This site asks a binder to solve two chemical problems at once: covering exposed hydrophobic side chains, and accommodating the charged residues around them, many of them lysines and arginines on loops. The target is a membrane targeting/translocation system protein from Methanosarcinaceae, or possibly one domain of it, and the binder is a 122-residue nanobody.

Target sequence: MPYPIIDSHCHLDFPKFNPDREEAIHRARKAGVVGMVNSGISLKGNRMSLELAEKNEDIHASLGLSPDIGRGGTDDVINSILSQIEDNAGKAVAIGEAGLDFQDCKTNEERERQTASFKKVIELAKDLEKPLVVHARMAEAEVLELVRNVDTVIYHCYSGSPETMQEIVDAGYYISLATLVCFSEHHQALAAEVPPENLLLETDSPFLSPRKGRNEPAYIVDSIPVVAQLKEMKPAEIARTVTGNARRIFKI

Starting nanobody: QVQLVESGGGMVQPGGSLRLSCAASGFTINEYFMSWVRRAPGKGPEWVSTIADRRSITYYADSVKGRFTISRDNAKNTLYLQMNSLKPEDTALYYCARAEGFEALKTGSGHWGQGTQVTVSS

This is the structural model for those sequences.
Amino acid sequence: MPYPIIDSHCHLDFPKFNPDREEAIHRARKAGVVGMVNSGISLKGNRMSLELAEKNEDIHASLGLSPDIGRGGTDDVINSILSQIEDNAGKAVAIGEAGLDFQDCKTNEERERQTASFKKVIELAKDLEKPLVVHARMAEAEVLELVRNVDTVIYHCYSGSPETMQEIVDAGYYISLATLVCFSEHHQALAAEVPPENLLLETDSPFLSPRKGRNEPAYIVDSIPVVAQLKEMKPAEIARTVTGNARRIFKI
Amino acid sequence: QVQLVESGGGMVQPGGSLRLSCAASGFTINEYFMSWVRRAPGKGPEWVSTIADRRSITYYADSVKGRFTISRDNAKNTLYLQMNSLKPEDTALYYCARAEGFEALKTGSGHWGQGTQVTVSS
Repeated sequence: MPYPIIDSHCHLDFPKFNPDREEAIHRARKAGVVGMVNSGISLKGNRMSLELAEKNEDIHASLGLSPDIGRGGTDDVINSILSQIEDNAGKAVAIGEAGLDFQDCKTNEERERQTASFKKVIELAKDLEKPLVVHARMAEAEVLELVRNVDTVIYHCYSGSPETMQEIVDAGYYISLATLVCFSEHHQALAAEVPPENLLLETDSPFLSPRKGRNEPAYIVDSIPVVAQLKEMKPAEIARTVTGNARRIFKI
Repeated sequence: QVQLVESGGGMVQPGGSLRLSCAASGFTINEYFMSWVRRAPGKGPEWVSTIADRRSITYYADSVKGRFTISRDNAKNTLYLQMNSLKPEDTALYYCARAEGFEALKTGSGHWGQGTQVTVSS
């Protein structure tokens, strides 16, 4: 019998799923996935995330604004996404993915634009009392300073240092580890160290596949035995713990 | 149409350095695992290095660990291989390859460039 597990972060709306989106969802259910949090990053992605959640009781929408759009988008596009999030928050379990990606910023102006747009998303999450799902790349500590007054923060696909992870955990926030734990020594070290009560699991599908071919929510099951071994816990206990965390955080 | 164009090869003395580039078009480089593969004279393909999709998580063959660094520039849609402390054994035609998923780590899947020659000799 498969372990009940929630994929806390996936992008079923992305074009890589156009050929077989429904089949990928079906395979996830067969594998024991009992919930999928689909994270939109744009006007279209957020709309598709809401549509998926409306049609599927086990798919839940998160509404976001990608760092790329925050860096390079027009004010009209950014404001349209912010209005979309505010208008549809009642149908969403979280706000995000949003945040900082300084790996791709070339200038201080780009970093400042990205930060300004992220601050607007932070204010929405606080005002709407929703969990905030953050993207942080080369900016994990900077994100932490910006989000300190938000009640619930999840670092999706955390890839930063163990030291910053401890600070995030000390703030009462959560670390979500992607299927990278299956093949990355860095992420395996993070998995061993993070307290189970602060841990979520995700695929970040269609990306970061631990298998040949595209990642999909069903492949989250590959992370369970890896994390269990690293934490010296039973696979069923890991699955129960991270699923319980996700249910409590997203109220699902 | 998917295209991968390698450049930056050349002749270098043992101990020297080269930086290879791979310009990609027809797809977004950040959405795939990207690899360098090399083919020495008279030998089959040898996997050199891979960088994961969406993250800068990198993998290296034992023969190049500590000497080579794979990276990418998403704004330029370009993959790089910085090669330091070059040895005669590194002489090969170097290919950029697009891969999908970790199990395709050792070989690119479906799309290779034309290659760029690296020659390490006194």

However plausible they look, all structures and binding effects here are computed, not measured. Numbering runs sequentially along each chain and follows no antibody scheme. Each mutant is made from, and compared with, the working design, meaning the best so far.

## Positions 31, 53 and 57

Binder E31 and D53 touch target F207 and hydrogen-bond to K16 and L208 respectively, while binder I57 rests on target L180 and H187. Is E31->W/D53->M/I57->L neutral for binding?

Prediction: No, it is detrimental. The mutant has no reliable placement on the target, so contacts cannot explain the loss.

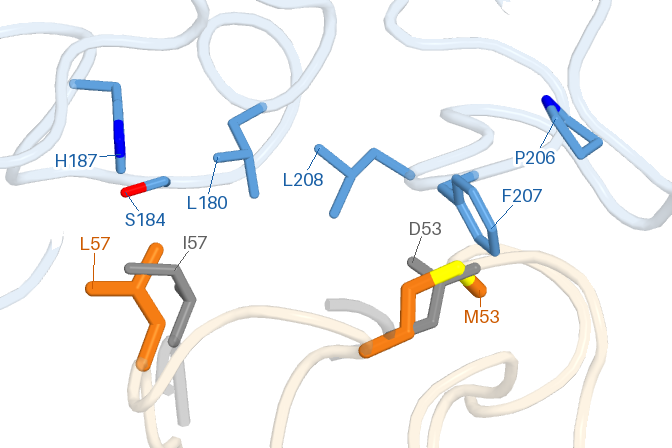
D53->M and I57->L near target L180, H187, F207 and L208, with old side chains gray, new ones orange and target residues blue. Each close-up shows one of several predicted models, with close polar atoms joined by dashes; a bond that most other predictions lack is treated as absent in the text.

## Positions 52 and 100

Binder A52 in CDR2 grazes target L208. In CDR3, E100 forms a salt bridge with target K16 and a backbone hydrogen bond with G213. Is A52->Y/E100->I a gain, a loss or neutral?

Prediction: A large loss, with no dependable pose. Tyrosine may be too bulky for alanine's place, though its effect is not isolated.

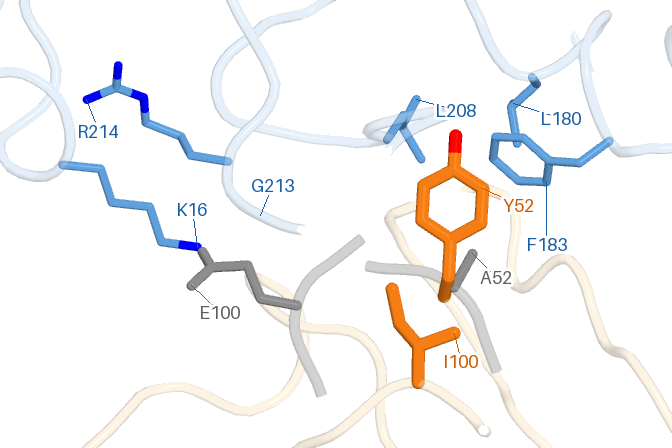
A52->Y and E100->I overlaid on the working design's pose, near target K16, F183, L208 and G213.

## Positions 100 and 109

Binder E100 still pairs with target K16, while S109, also in CDR3, has no lasting contact. Is E100->L/S109->Q an upgrade or a downgrade?

Prediction: An upgrade, and it becomes the working design. L100 gives up the salt bridge and backbone bond but stays against target G213, and Q109 brushes target K212. Binder G101 and E103 gain backbone hydrogen bonds to target K212 and R211 respectively. This pairing of loop backbones may outweigh the lost salt bridge, since exposed ion pairs often contribute little in water.

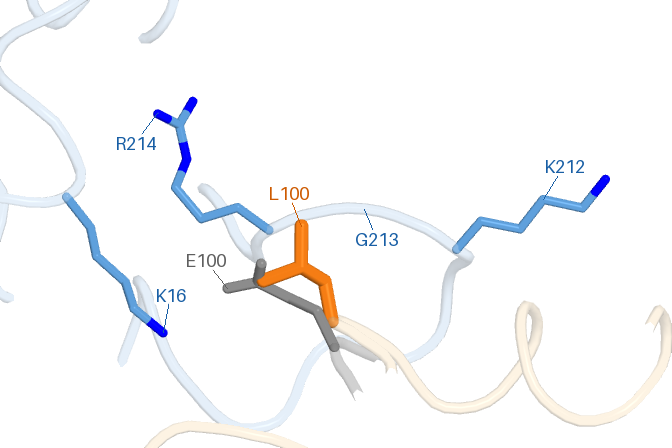
E100->L beside target K16, K212, G213 and R214.

## Positions 53, 55 and 59

In CDR2, D53 and Y59 hydrogen-bond to the target backbone at L208 and F183 respectively. Binder R55 lies against target C157, L208 and the similarly charged R137. Does D53->W/R55->D/Y59->F enhance binding?

Prediction: No, binding is greatly diminished, and the pose is uncertain. Removing two groups that bond to the target backbone may cost more than relieving charge repulsion repays.

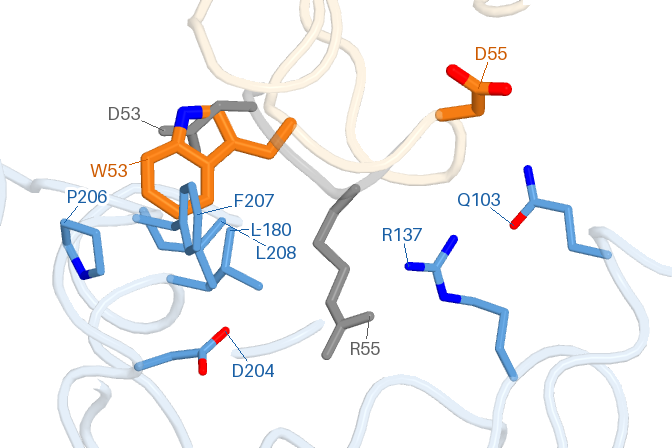
R55->D and D53->W overlaid on the working design's pose, near target R137, F207 and L208.

## Positions 52, 53 and 100

Binder A52 has no steady partner, D53 meets target F207 and L208, and binder L100 touches target G213. Does A52->L/D53->E/L100->E leave binding unchanged?

Prediction: No, it is detrimental. L52 reaches target F183, E53 keeps the aspartate's contacts, and E100 recovers the salt bridge to target K16. However, binder G101 and E103 lose their backbone bonds, again suggesting that the fit of CDR3 matters more than this ion pair.

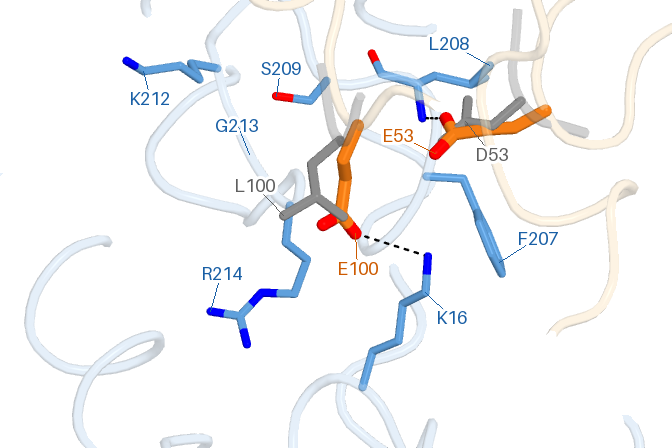
L100->E and D53->E with target K16, F207, L208 and G213.

## Positions 55, 102 and 104

Binder R55 sits near target R137. In CDR3, F102 contacts target F183 and P210 and makes backbone bonds to S209 and R211, while A104 touches target K212. Does R55->E/F102->L/A104->G count as gain, loss or neutral?

Prediction: A loss. E55 gains a salt bridge to target R137 and a hydrogen bond to S159, but L102 retains only target F183, and binder E103 lets go of target R211. The phenyl ring probably helps seat CDR3, and glycine may loosen the loop further.

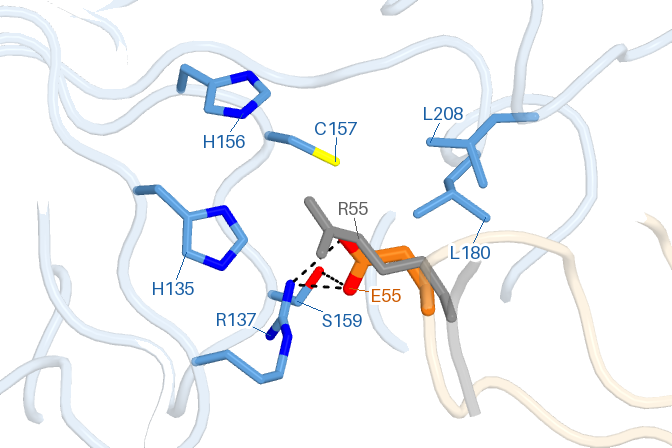
R55->E among target R137, C157, S159, L180 and L208.

## Positions 54, 57 and 101

Binder R54 contacts target F207 and R137, binder I57 covers target L180, S184 and H187, and binder G101 bonds to the backbone of target K212. Is R54->Y/I57->S/G101->Y a step up or down?

Prediction: A long step down, with no trustworthy pose. Serine offers less hydrophobic surface, and tyrosine may not fit where glycine did.

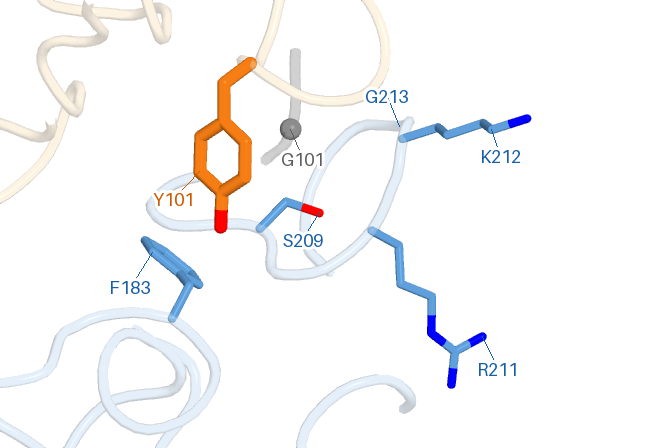
G101->Y overlaid on the working design's pose, near target S209, R211 and K212.

## Positions 53, 100 and 101

Binder D53 bonds to target L208, while binder L100 and G101 lie along target G213 and K212. Is binding enhanced by D53->I/L100->M/G101->S?

Prediction: No, it is sharply diminished, and no clear binding mode emerges. Isoleucine cannot supply aspartate's hydrogen bond, and serine may restrict a backbone shape that glycine allows.

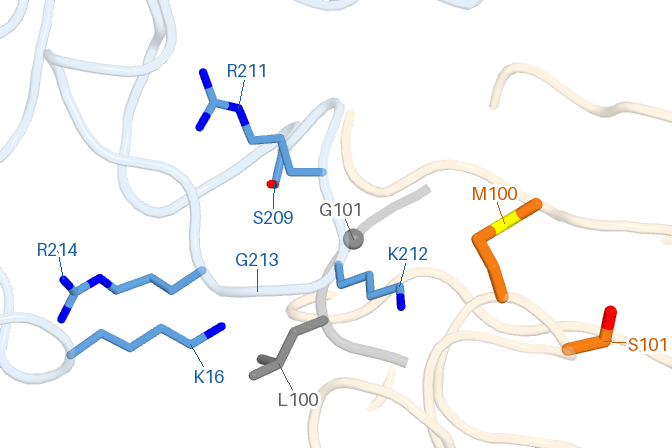
L100->M and G101->S overlaid on the working design's pose, near target K16, K212 and G213.

## Positions 56, 57 and 59

Binder S56 skims target Q103, while binder I57 and Y59 cover the helical patch around target L180 and F183. Is S56->N/I57->Q/Y59->L a neutral change?

Prediction: No, it is highly detrimental. The pose is unresolved, but polar glutamine plausibly suits this patch poorly, as serine may have.

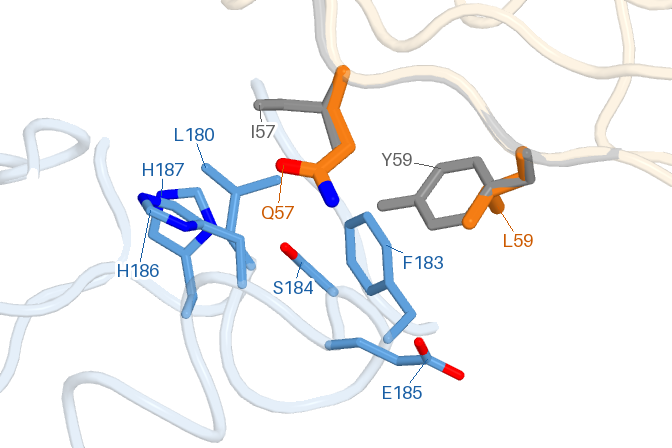
I57->Q and Y59->L overlaid on the working design's pose, near target L180, F183 and H187.

## Positions 100, 103 and 104

Binder L100, E103 and A104 line the target loop from R211 to G213. Is L100->K/E103->D/A104->Q a gain, a loss or neutral?

Prediction: A large loss, without a reliable pose. Lysine brings positive charge toward an already basic surface, and the shorter aspartate may fit less well.

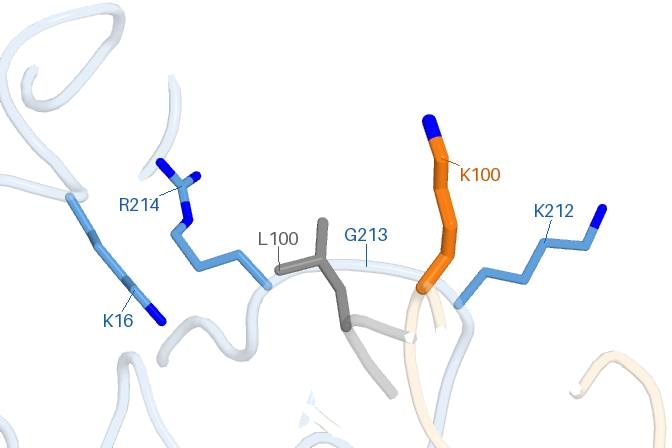
L100->K near target K16, K212, G213 and R214.

## Positions 53, 102 and 109

Binder D53 bonds to target L208, binder F102 sits against target F183 and P210, and binder Q109 just reaches target K212. Is D53->F/F102->D/Q109->Y an upgrade or a downgrade?

Prediction: A severe downgrade, with no convincing placement. Likely costs are the missing carboxylate at 53 and a charge facing nonpolar surface at 102.

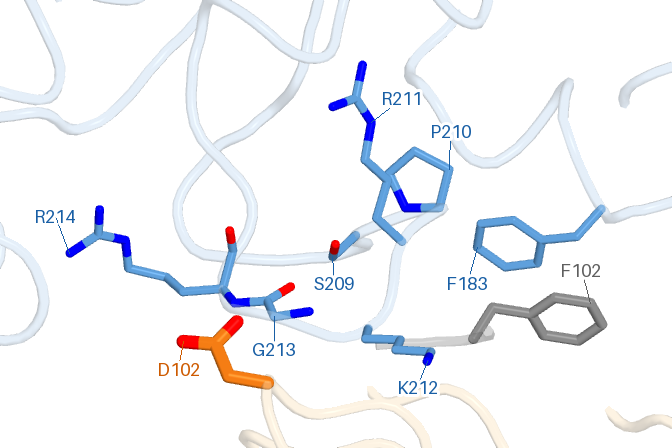
F102->D overlaid on the working design's pose, near target F183, S209, P210 and R211.

## Positions 59, 104 and 109

Binder Y59 leans on target F183 and bonds to its backbone. Binder A104 touches target K212, as Q109 does faintly. Does Y59->V/A104->E/Q109->D enhance binding?

Prediction: Yes, and this becomes the working design. D109 forms a salt bridge with target K212, while E104 lies against that lysine and bonds to the backbone of target G213. Framework K65 gains a salt bridge to target E185. V59 only grazes target F183 and S184, and binder G101 loses its backbone bond, so better charge matching probably drives the improvement.

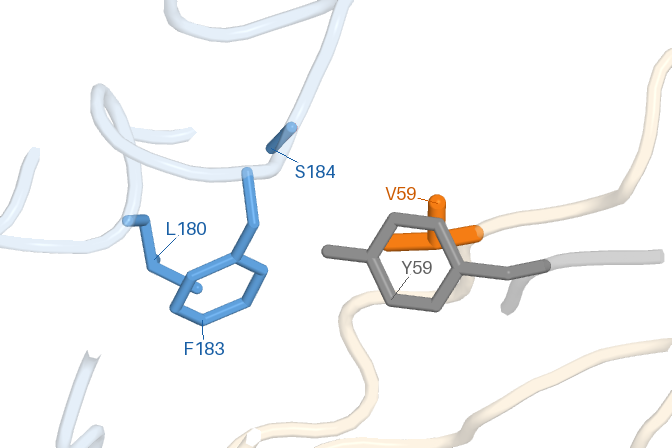
Y59->V beside target L180, F183 and S184.

## Positions 52 and 59

Binder A52 lightly contacts target L180 and L208, and binder V59 skims target F183 and S184. Is A52->L/V59->Y neutral for binding?

Prediction: No, it is strongly detrimental, leaving the pose in doubt. Earlier working designs accommodate Y59, so the trouble may be two enlargements near one patch, or a fit altered by the acidic CDR3.

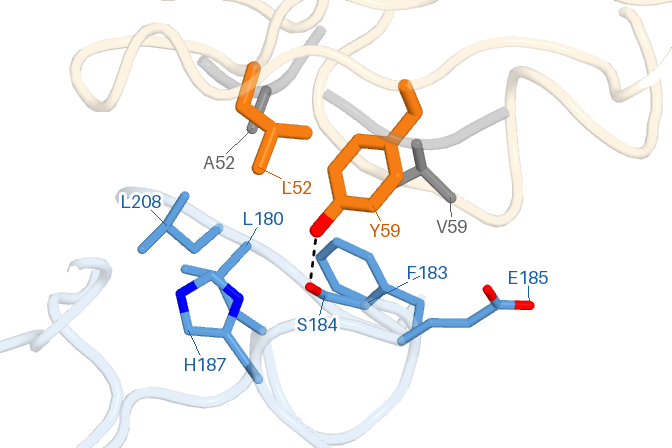
V59->Y and A52->L near target L180, F183, S184 and L208.

## Positions 52 and 57

Binder A52 sits at the edge of target L180 and L208, and binder I57 rests on target L180 and H187. Is A52->L/I57->F a gain, a loss or neutral?

Prediction: A loss. L52 presses against target L180, F183 and L208, while F57 lies away from L180, on target H186 and H187. Leucine may take up space that the ring would otherwise use.

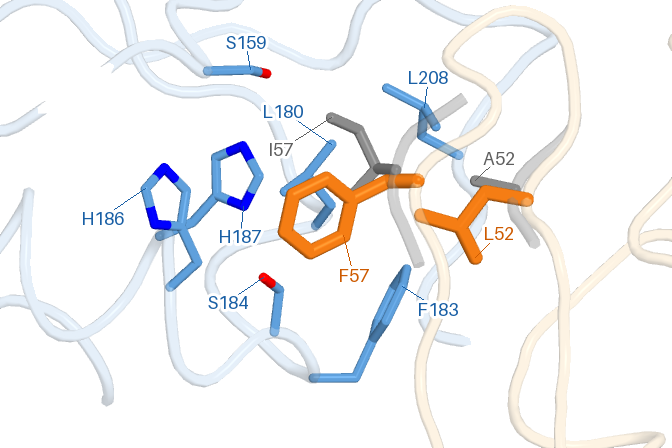
I57->F and A52->L with target L180, F183, H186, H187 and L208.

## Positions 59, 99 and 104

Binder V59 is in slight contact with target F183 and S184. In CDR3, A99 has no regular partner and E104 engages target K212 and G213. Is V59->Y/A99->V/E104->A an upgrade or a downgrade?

Prediction: A major downgrade. Y59 settles against target F183 and S184, but neither V99 nor A104 holds a contact. Binder K65 loses its salt bridge, and binder F102 its bond to target R211. Those losses may outweigh the added packing.

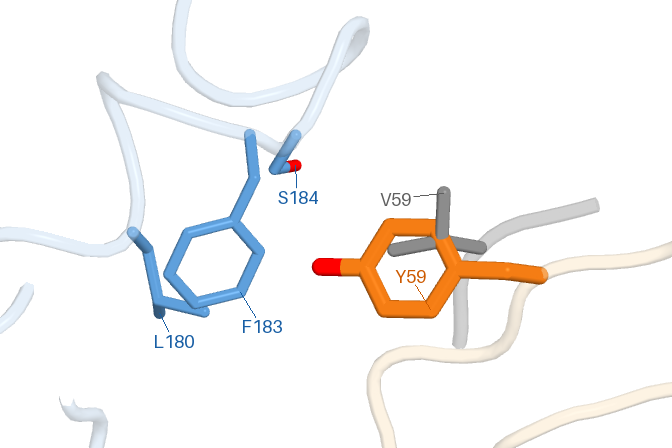
V59->Y beside target L180, F183 and S184.

## Positions 55, 56 and 57

Binder R55 touches target C157 and L208, close to positive R137. Binder S56 bonds to target Q103, and binder I57 meets target L180 and H187. Is binding enhanced by R55->G/S56->G/I57->F?

Prediction: Yes, and the mutant is kept. F57 spreads across target R137, C157, S159, L180, H187 and L208. G56 makes no steady contact, but the G55 backbone bonds to target Q103, and binder R54 gains a salt bridge to target D204. Removing arginine plausibly relieves repulsion and makes room for the ring, though no single replacement can take the credit.

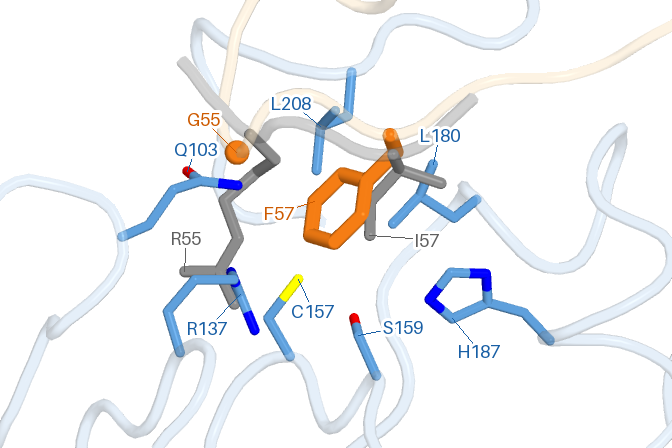
I57->F and R55->G among target Q103, R137, C157, L180, H187 and L208.

## What does this target want from a binder?

The best design combines R55->G/S56->G/I57->F/Y59->V/E100->L/A104->E/S109->D and is predicted to bind far better than the start, with a confidently modelled interface.

Final nanobody: QVQLVESGGGMVQPGGSLRLSCAASGFTINEYFMSWVRRAPGKGPEWVSTIADRGGFTVYADSVKGRFTISRDNAKNTLYLQMNSLKPEDTALYYCARALGFEELKTGDGHWGQGTQVTVSS

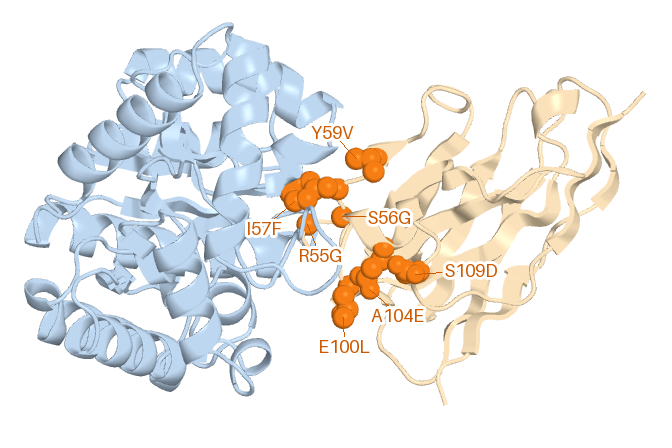
The final complex, with the target pale blue, the binder pale orange and side chains that differ from the start as orange spheres.

The predictions favor aromatic cover for the hydrophobic surface: binder F33 and F102 on target F183, and binder F57 on target L180 and L208, with small binder neighbors at 52, 55 and 56. Nearby, binder D53 bonds to the target backbone, and binder R54 pairs with target E97 and D204.

Along the target's basic loop, they favor a CDR3 that pairs backbone to backbone through F102 and E103, with leucine at 100, glycine at 101 and acids at 104 and 109 facing target K212. Valine at 59 accompanies the salt bridge from binder K65 to target E185.

They disfavor mutants that enlarge A52, put hydrophobic residues at 53 or polar ones at 57, add positive charge at 100, or remove the ring at 102. Because every mutant combines replacements, these preferences remain inferences and can depend on neighboring residues, as F57 shows.